Side-chain swaps in a minibinder for phosphatidylinositol 3-kinase regulatory subunit beta

The target, from human phosphatidylinositol 3-kinase regulatory subunit beta: GPLGSMAGPEGFQYRALYPFRRERPEDLELLPGDVLVVSRAALQALGVAEGGERCPQSVGWMPGLNERTRQRGDFPGTYVEFLGPVALAR

The starting binder, 89 residues long: MSEELEEVKERIEERIERIEEYKKKIEEDLEPLVKEVLEKAKNGELTEETIAELREKQHEINQKIALMIKEFDEIGQDIEEFIELLEEQ

Predicted complex (target, then binder):
Amino acid sequence: GPLGSMAGPEGFQYRALYPFRRERPEDLELLPGDVLVVSRAALQALGVAEGGERCPQSVGWMPGLNERTRQRGDFPGTYVEFLGPVALAR
Amino acid sequence: MSEELEEVKERIEERIERIEEYKKKIEEDLEPLVKEVLEKAKNGELTEETIAELREKQHEINQKIALMIKEFDEIGQDIEEFIELLEEQ
């Protein structure tokens, strides 16, 4: 019904706007158009309050998964735009 | 002073050094880029190709800025660790 579970999303998707070359092994490479997935847990560990995920430039560096490459690493939030929530079923 | 404290101190110093290196490279690249943009605009030389080249140079500067900011963020965490270690002494 309309009062069903209101559990929050498990993660969030972002689209890369600019290329970012990996310079340290822990960093992600980005190509424009890449989709990055960041978990709710990762944002919580960074101290991001609910809703703050919508402003990646304010969050700064985030850990995530690049869906094209399947690689995990850190990327600058100033290089992406928020797309929306996503389920982390995999 | 413990070995752990020395390790954190050295890590902070290394980050500061990398920050200075990024800052220097940004300064070296920025002034010529601004001059090139203004000169090409003045001379009517802003084609699709030259604009793409200018955007690549801008991207390289922005990449160094992003890396410098990361170093600052990590120094903040290192300072927290250093203070915690001092409290254990």
């Amino acid at each position: 019904g309309p009062l069903g579970s209101m559990a929050g999303p498990e993660g969030f998707q972002y689209r890369a706007l600019y290329p970012f070359r990996r310079e340290r092994p822990e960093d992600l490479e980005l190509l424009p158009g890449d989709v990055l997935v960041v978990s709710r847990a990762a944002l919580q560990a960074l101290g991001v309050a609910e809703g703050g995920e919508r402003c990646p430039q304010s969050v700064g560096w985030m850990p995530g998964l690049n869906e094209r490459t399947r690689q995990r690493g850190d990327f600058p939030g100033t290089y992406v735009e928020f797309l929306g929530p996503v389920a982390l079923a995999r | 002073m413990s070995e752990e404290l020395e390790e954190v101190k050295e890590r902070i110093e290394e980050r500061i050094e990398r920050i200075e290196e990024y800052k220097k490279k940004i300064e070296e690249d920025l002034e010529p880029l601004v001059k090139e943009v203004l000169e090409k605009a003045k001379n009517g030389e802003l084609t699709e190709e030259t604009i793409a080249e200018l955007r690549e140079k801008q991207h390289e500067i922005n990449q160094k800025i992003a890396l410098m900011i990361k170093e600052f963020d990590e120094i903040g965490q290192d300072i927290e660790e250093f203070i915690e270690l001092l409290e254990e002494q």

The site on the target combines loop residues (Tyr18, Pro19, Phe20, Arg21, Glu23, Arg24, Glu26, Asp27, Gly60), strand residues (Trp61, Asp74, Pro76) and helical residues (Leu46, Val59, Thr78, Tyr79). All structures and effects described here are predictions from a structural model, plausible but unverified by experiment. Each mutant carries one swap in the binder and is compared with the best design so far, initially the starting binder, which has no dependable docked position.

Q: Gln63, in the binder's second helix, has no contacts that can yet be assigned. What does Q63W do?

A: It is predicted to impair binding. The mutant also fails to settle on the target, so contacts cannot explain the loss. Gln63 stays.

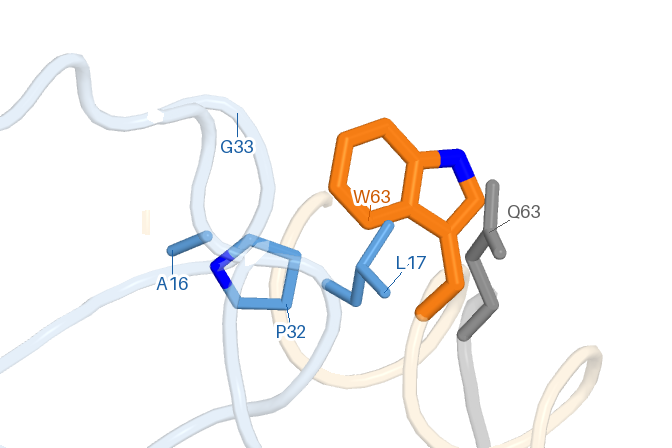
Q63W with the designs superimposed, showing the old side chain in gray, the new one in orange and the target's Ala16, Leu17, Pro32 and Gly33 in blue. Here and below, any dashes link polar atoms that lie close in one sampled model; a bond that most other predictions lack is treated as absent in the text.

Q: Arg18, in the binder's first helix, likewise has no known partner. How does R18Q fare?

A: Predicted binding is essentially unchanged. Removing this positive charge leaves the placement just as uncertain, and the swap is not kept.

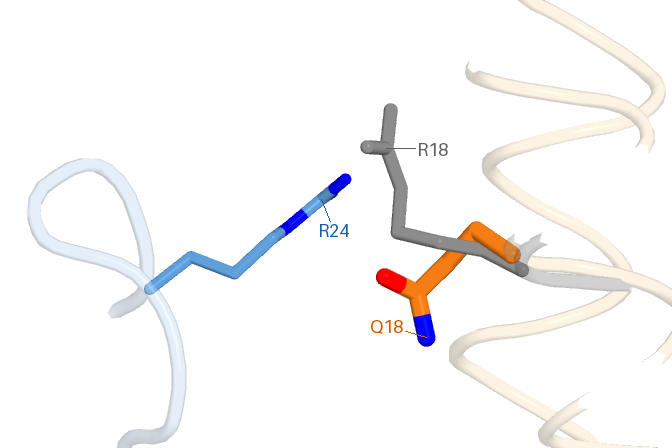
R18Q beside the target's Arg24.

Q: The binder's Leu67 lies in the second helix, also without defined contacts. What follows from L67M?

A: This swap is predicted to improve binding. The binder now takes a definite position, with Met67 nestled against the target's Phe20, Glu23, Arg24 and Trp61. A flexible, unbranched chain probably fits among these rings and long side chains more easily than forked leucine. This mutant becomes the best design so far.

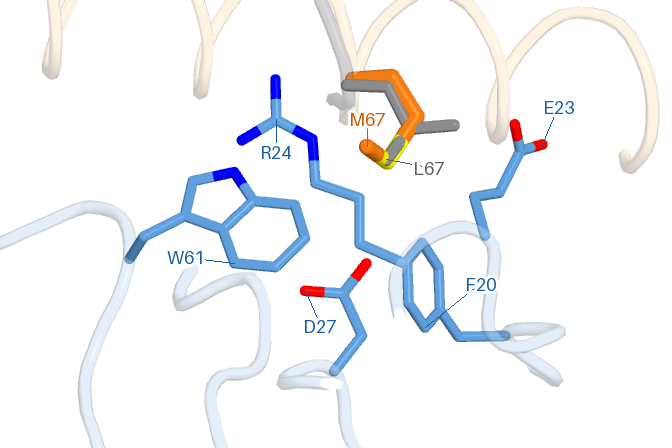
L67M among the target's Phe20, Glu23, Arg24, Asp27 and Trp61.

Q: In the second helix, the binder's Lys70 forms salt bridges with the target's Glu26, Asp27 and Asp74, and lies against Trp61 and the like-charged Arg24. What is the effect of K70W?

A: The model predicts that it greatly impairs binding, and the docking becomes unreliable. Tryptophan brings bulk but no charge to a cluster of three carboxylates, which likely needs a positive partner. Lys70 is retained.

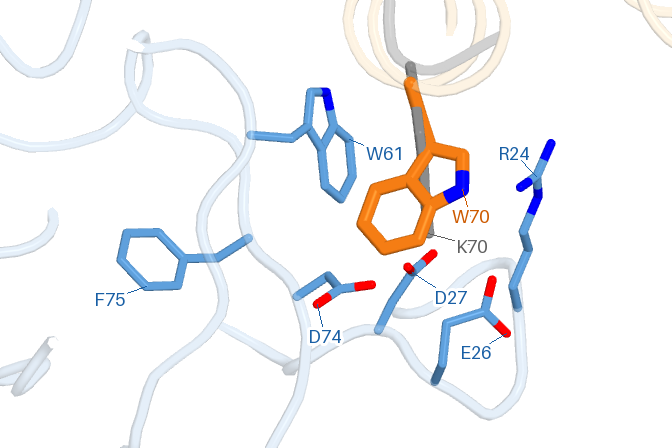
K70W near the target's Arg24, Glu26, Asp27, Trp61 and Asp74, with the designs superimposed.

Q: Ala66, in the binder's second helix, rests on the target's Pro76 and hydrogen-bonds through its backbone to Trp61. What happens with A66G?

A: Losing this one methyl group is predicted to impair binding severely, and no clear arrangement remains. Glycine gives up the contact surface and tends to loosen helices, either of which could unsettle the backbone bond. Alanine stays.

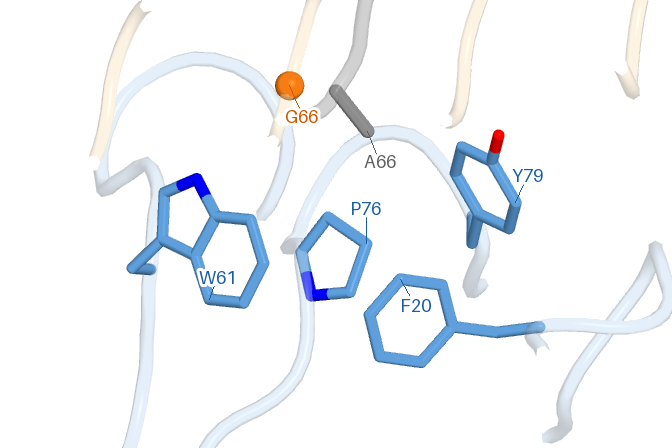
A66G with the target's Phe20, Trp61, Pro76 and Tyr79.

Q: The binder's Glu60, in the same helix, makes a salt bridge with the target's Arg21. How does E60Y compare?

A: It is expected to impair binding, and the binder's position becomes doubtful. Neutral tyrosine cannot replace the charge pair, which may help hold the helix against this loop. The swap is dropped.

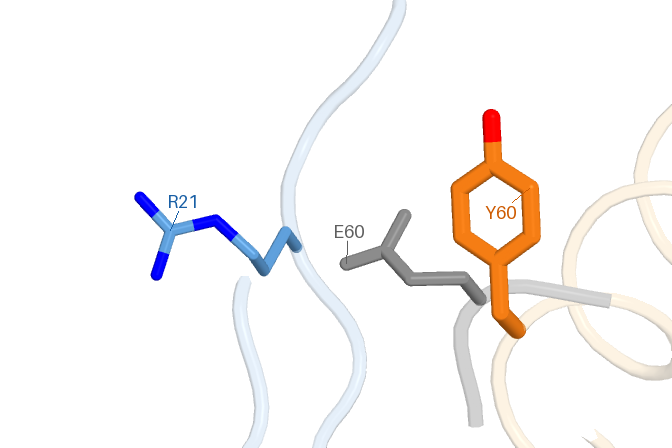
E60Y next to the target's Arg21.

Q: Glu74 of the binder's second helix pairs with the target's Arg24 but also sits near the negative Glu26. What does the charge reversal E74K do?

A: It is predicted to leave binding about the same. Lys74 only grazes the target's Asp74. The target's Arg24 loses its salt bridge here and its contact with the binder's Met67, but is no longer close to the binder's positive Arg15 and Lys70. Lost attraction and relieved repulsion may roughly cancel. The binder keeps Glu74.

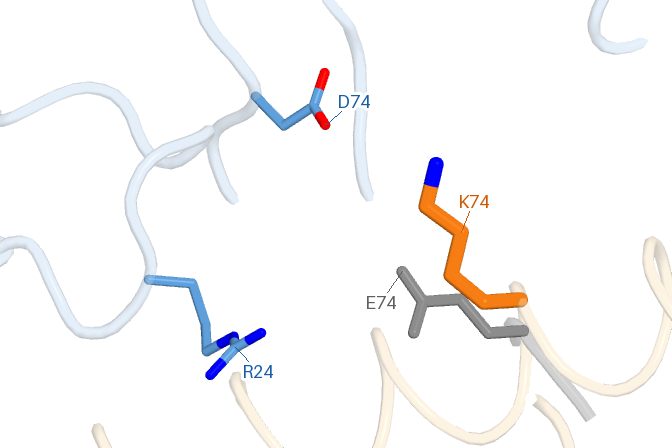
E74K with the target's Arg24 and Asp74.

Q: The backbone of Asn62, in the binder's second helix, hydrogen-bonds to the target's Tyr79. What comes of N62D?

A: Little change in binding is predicted. Asp62 makes only glancing contact with Tyr79, and the hydrogen bond is gone. That bond alone seems to count for little, and neither short polar side chain appears to offer the ring much. The swap is not adopted.

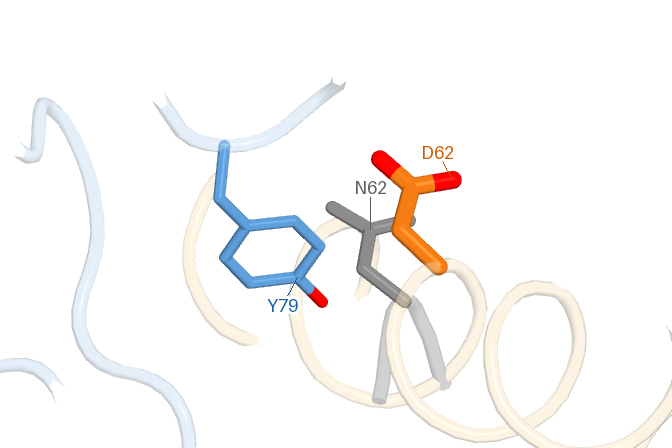
N62D beside the target's Tyr79.

Q: In the docked binder, Gln63 lies against the target's Phe20, Arg21 and Glu23. It hydrogen-bonds to Glu23 and to the backbone of Arg21, while its own backbone bonds to Tyr79. What does Q63V do?

A: Valine is predicted to impair binding sharply, leaving no trustworthy placement. It is shorter and has no amide, so it presumably cannot reach or bond to the loop as glutamine does. Gln63 remains.

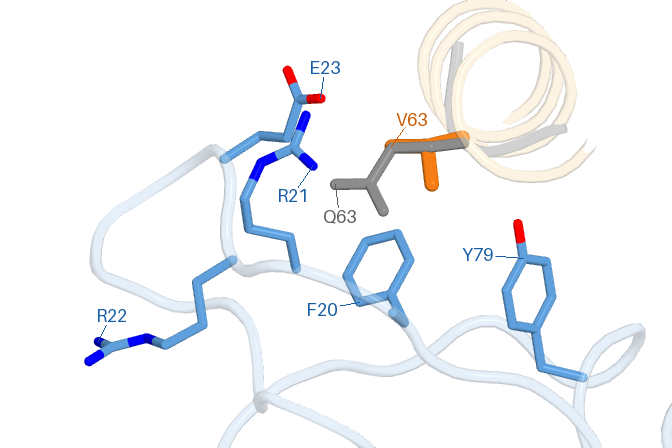
Q63V near the target's Phe20, Arg21, Arg22, Glu23 and Tyr79, with the designs superimposed.

Q: The binder's Ala66 still meets the target's Pro76 and bonds to Trp61 through its backbone. How does the larger side chain of A66Y fare?

A: The prediction is that it strongly impairs binding, with the binder no longer reliably seated. The helix probably runs too close to the target here to admit a ring. Taken with the glycine mutant, this suggests a space suited to a methyl group, and alanine is kept.

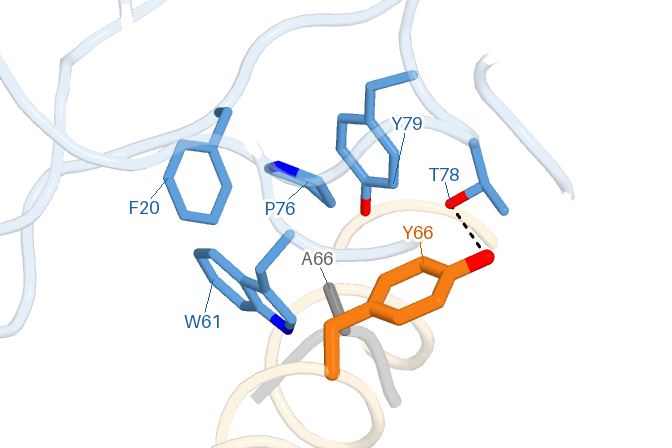
A66Y among the target's Phe20, Trp61, Pro76, Thr78 and Tyr79.

Q: The binder's Lys70 reaches past the target's Trp61 and Arg24 to Glu26, Asp27 and Asp74. What is the result of K70S?

A: Serine is predicted to impair binding heavily, and the docked position dissolves into uncertainty. Small and large neutral replacements have now both fared badly, which points to the lost charge, and perhaps lysine's slender reach, more than to crowding. Lysine stays.

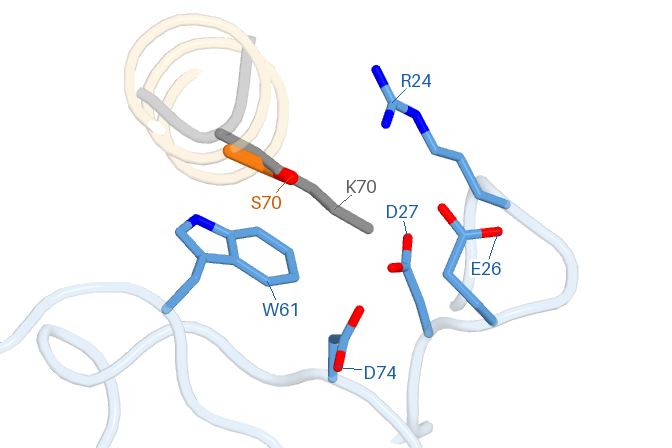
K70S with the target's Arg24, Glu26, Asp27, Trp61 and Asp74, the designs superimposed.

Q: Asp73, in the binder's second helix, just brushes the target's Trp61. What does D73Q do?

A: Glutamine here is predicted to improve binding. It lies against Trp61 and hydrogen-bonds to that residue's backbone. The likely reasons are its extra length and its amide, which can donate a hydrogen bond where aspartate cannot. The best design so far now carries L67M and D73Q.

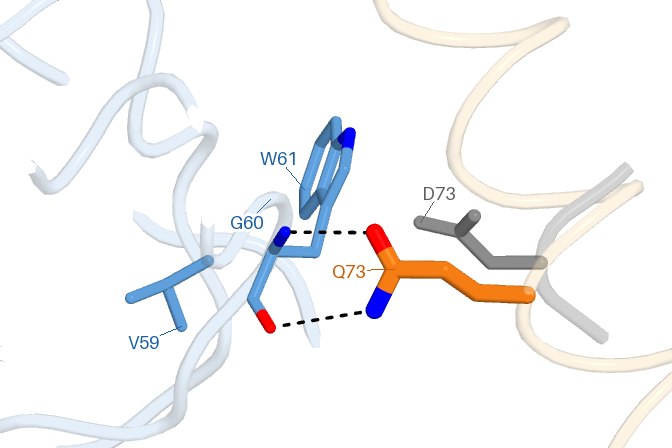
D73Q beside the target's Val59, Gly60 and Trp61.

Q: With Gln73 in place, the binder's Gln63 keeps the same contacts with the target's Phe20, Arg21, Glu23 and Tyr79. How does Q63V behave in this setting?

A: Again it is predicted to impair binding greatly, though this time the binder stays docked. Val63 touches Glu23 and keeps the backbone bond to Tyr79, but loses both side-chain hydrogen bonds and the contacts with Phe20 and Arg21. The binder's Glu60 also parts from Arg21, and its Asn62 and Ala66 lose their links to Tyr79, although Ala66 gains contact with Trp61. Glutamine seems to position its neighbours too, and it stays.

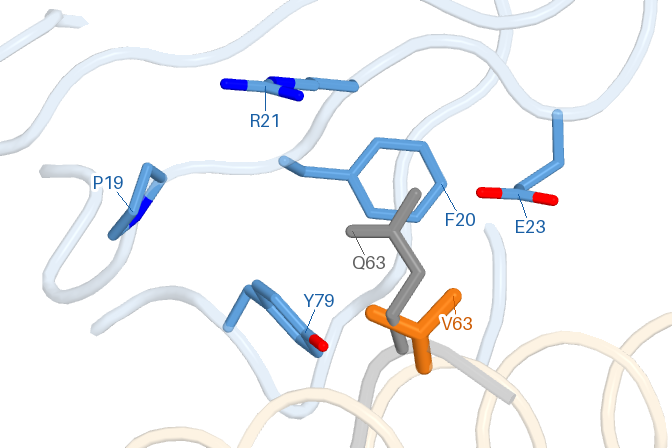
Q63V with the target's Pro19, Phe20, Arg21, Glu23 and Tyr79.

Q: The binder's Met67 sits among the target's Phe20, Glu23, Arg24 and Trp61. What is the effect of M67I?

A: Binding is predicted to be badly impaired, and the model can no longer place the binder with confidence. Isoleucine, like the original leucine, is hydrophobic but branched and shorter than methionine. Shape therefore appears to matter here as well as greasiness. Met67 is retained.

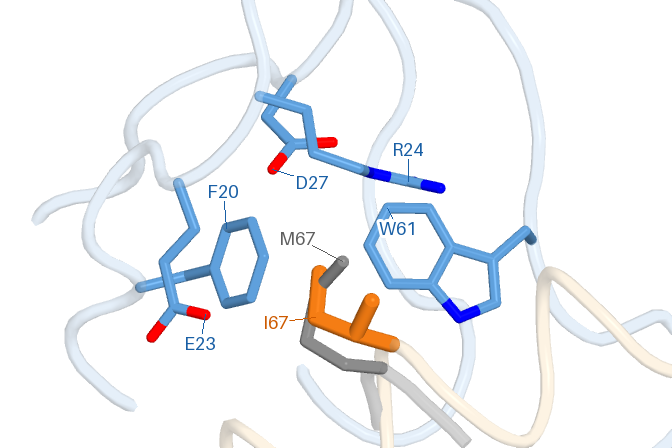
M67I among the target's Phe20, Glu23, Arg24, Asp27 and Trp61.

Q: The binder's Gln73 rests against the target's Trp61 and bonds to its backbone. What follows from Q73K?

A: Lysine is predicted to impair binding. It merely skims the target's Leu46 and Trp61, without the hydrogen bond. The binder's His59 and Lys70 gain contact with the target's Tyr18 and Glu26 respectively, while its Ala66 leaves Tyr79 and its Met67 leaves Arg24. Since both charged residues do less well, this position probably suits a neutral amide. Gln73 stays.

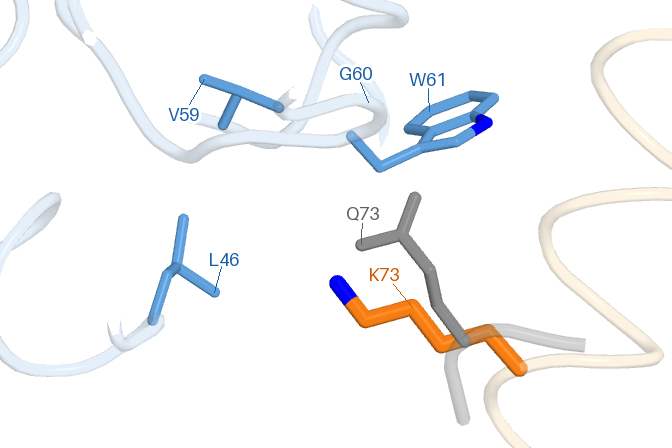
Q73K near the target's Leu46, Val59, Gly60 and Trp61.

Q: Arg15, in the binder's first helix, has no lasting contact with the target in this design. What does R15E do?

A: The swap is predicted to make no real difference to binding. Glu15 finds no steady partner either, although the binder's Arg18 now touches the target's Arg24. The sign of the charge at position 15 seems unimportant, and the swap is not carried forward.

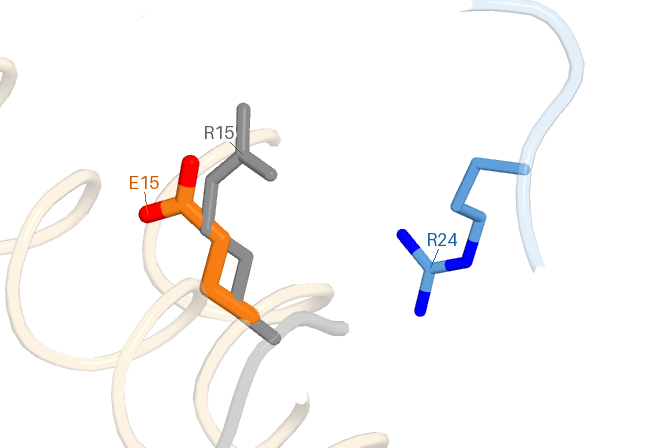
R15E with the target's Arg24.

Q: The binder's Ala66 now touches the target's Tyr79 as well as Pro76, and keeps its backbone bond to Trp61. How does A66Y fare on this background?

A: As before, it is predicted to impair binding severely, and no convincing complex forms. The added grip from Gln73 apparently cannot offset a ring forced into so tight a space. Ala66 remains.

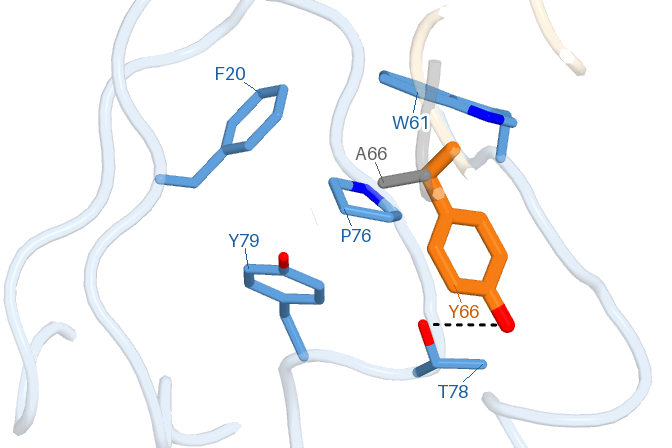
A66Y with the target's Phe20, Trp61, Pro76, Thr78 and Tyr79.

Q: The binder's Arg15 is still without a steady partner on the target. What happens with R15I?

A: This one is predicted to impair binding. Ile15 makes no lasting contact either. Elsewhere, the binder's Glu60 loses its salt bridge with the target's Arg21, and its His59 meets Pro19. The effect seems indirect, and the contacts do not show how it arises. Arginine is kept.

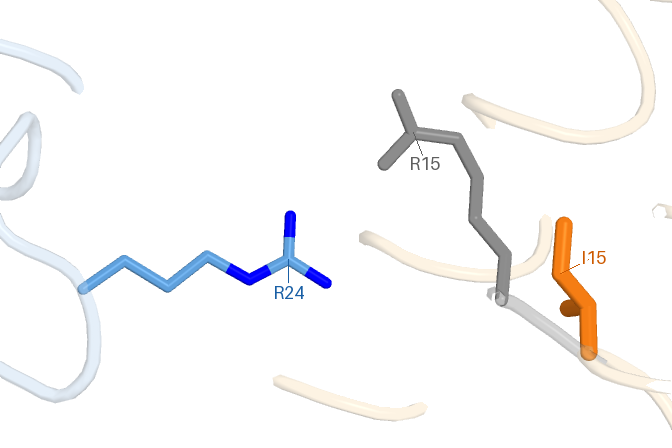
R15I with the target's Arg24.

Q: The binder's Asn62 engages the target only through its backbone bond to Tyr79. What is the result of N62M?

A: Methionine is predicted to improve binding. It keeps that bond and lies against the target's Tyr18 and Tyr79, while the binder's His59 comes to rest on Pro19. A long nonpolar chain can probably cover aromatic surface that asparagine and aspartate leave unused. The swap is kept.

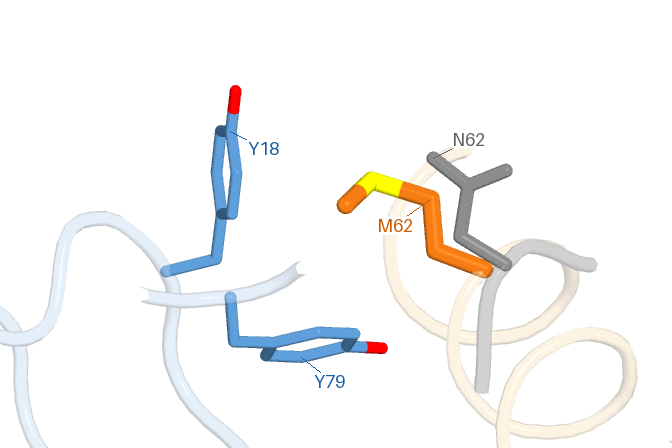
N62M beside the target's Tyr18 and Tyr79.

The best design overall combines L67M, D73Q and N62M. It docks with confidence and is predicted to bind far better than the starting binder.

Its sequence: MSEELEEVKERIEERIERIEEYKKKIEEDLEPLVKEVLEKAKNGELTEETIAELREKQHEIMQKIAMMIKEFQEIGQDIEEFIELLEEQ

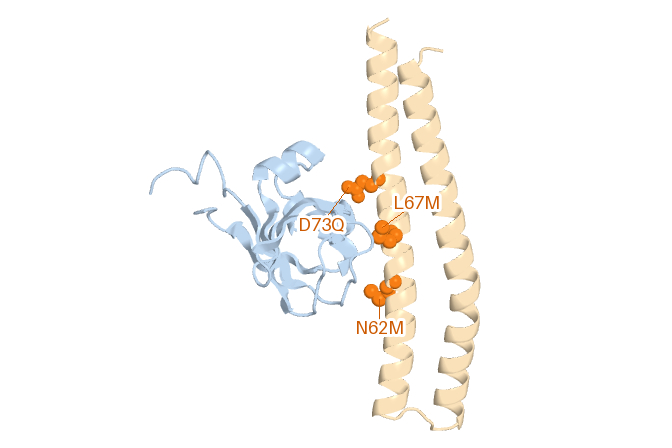
The whole final complex, with the target pale blue, the binder pale orange and the side chains that differ from the start as orange spheres.

The predictions favor a binder that presents one face of its second helix to this target, with positions 63, 66, 67 and 70 at the core. Position 63 calls for glutamine, to hydrogen-bond with the target's Arg21 backbone and Glu23. Position 66 calls for alanine, letting the helix approach the target's Trp61, Pro76 and Tyr79. Position 67 suits unbranched methionine beside the target's Phe20 and Trp61, and position 70 needs a long, positive lysine for its Glu26, Asp27 and Asp74.

Around that core, the model prefers methionine at 62 against the target's Tyr18 and Tyr79, glutamine at 73 for the backbone of its Trp61, and glutamate at 60 opposite its Arg21. The binder's Glu71 and Glu74 both pair with the target's Arg24, though the former is untested and the latter tolerates reversal. The binder's Arg15 and Arg18 end up near that same positive residue, yet glutamate at 15 and glutamine at 18 bring no predicted gain where they are tried.

The predictions argue against valine or tryptophan at 63, glycine or tyrosine at 66, branched side chains at 67, neutral ones at 70, charged ones at 73, tyrosine at 60 and isoleucine at 15. They favor side chains whose length, shape and charge match each patch of the target, with no reward for bulk alone.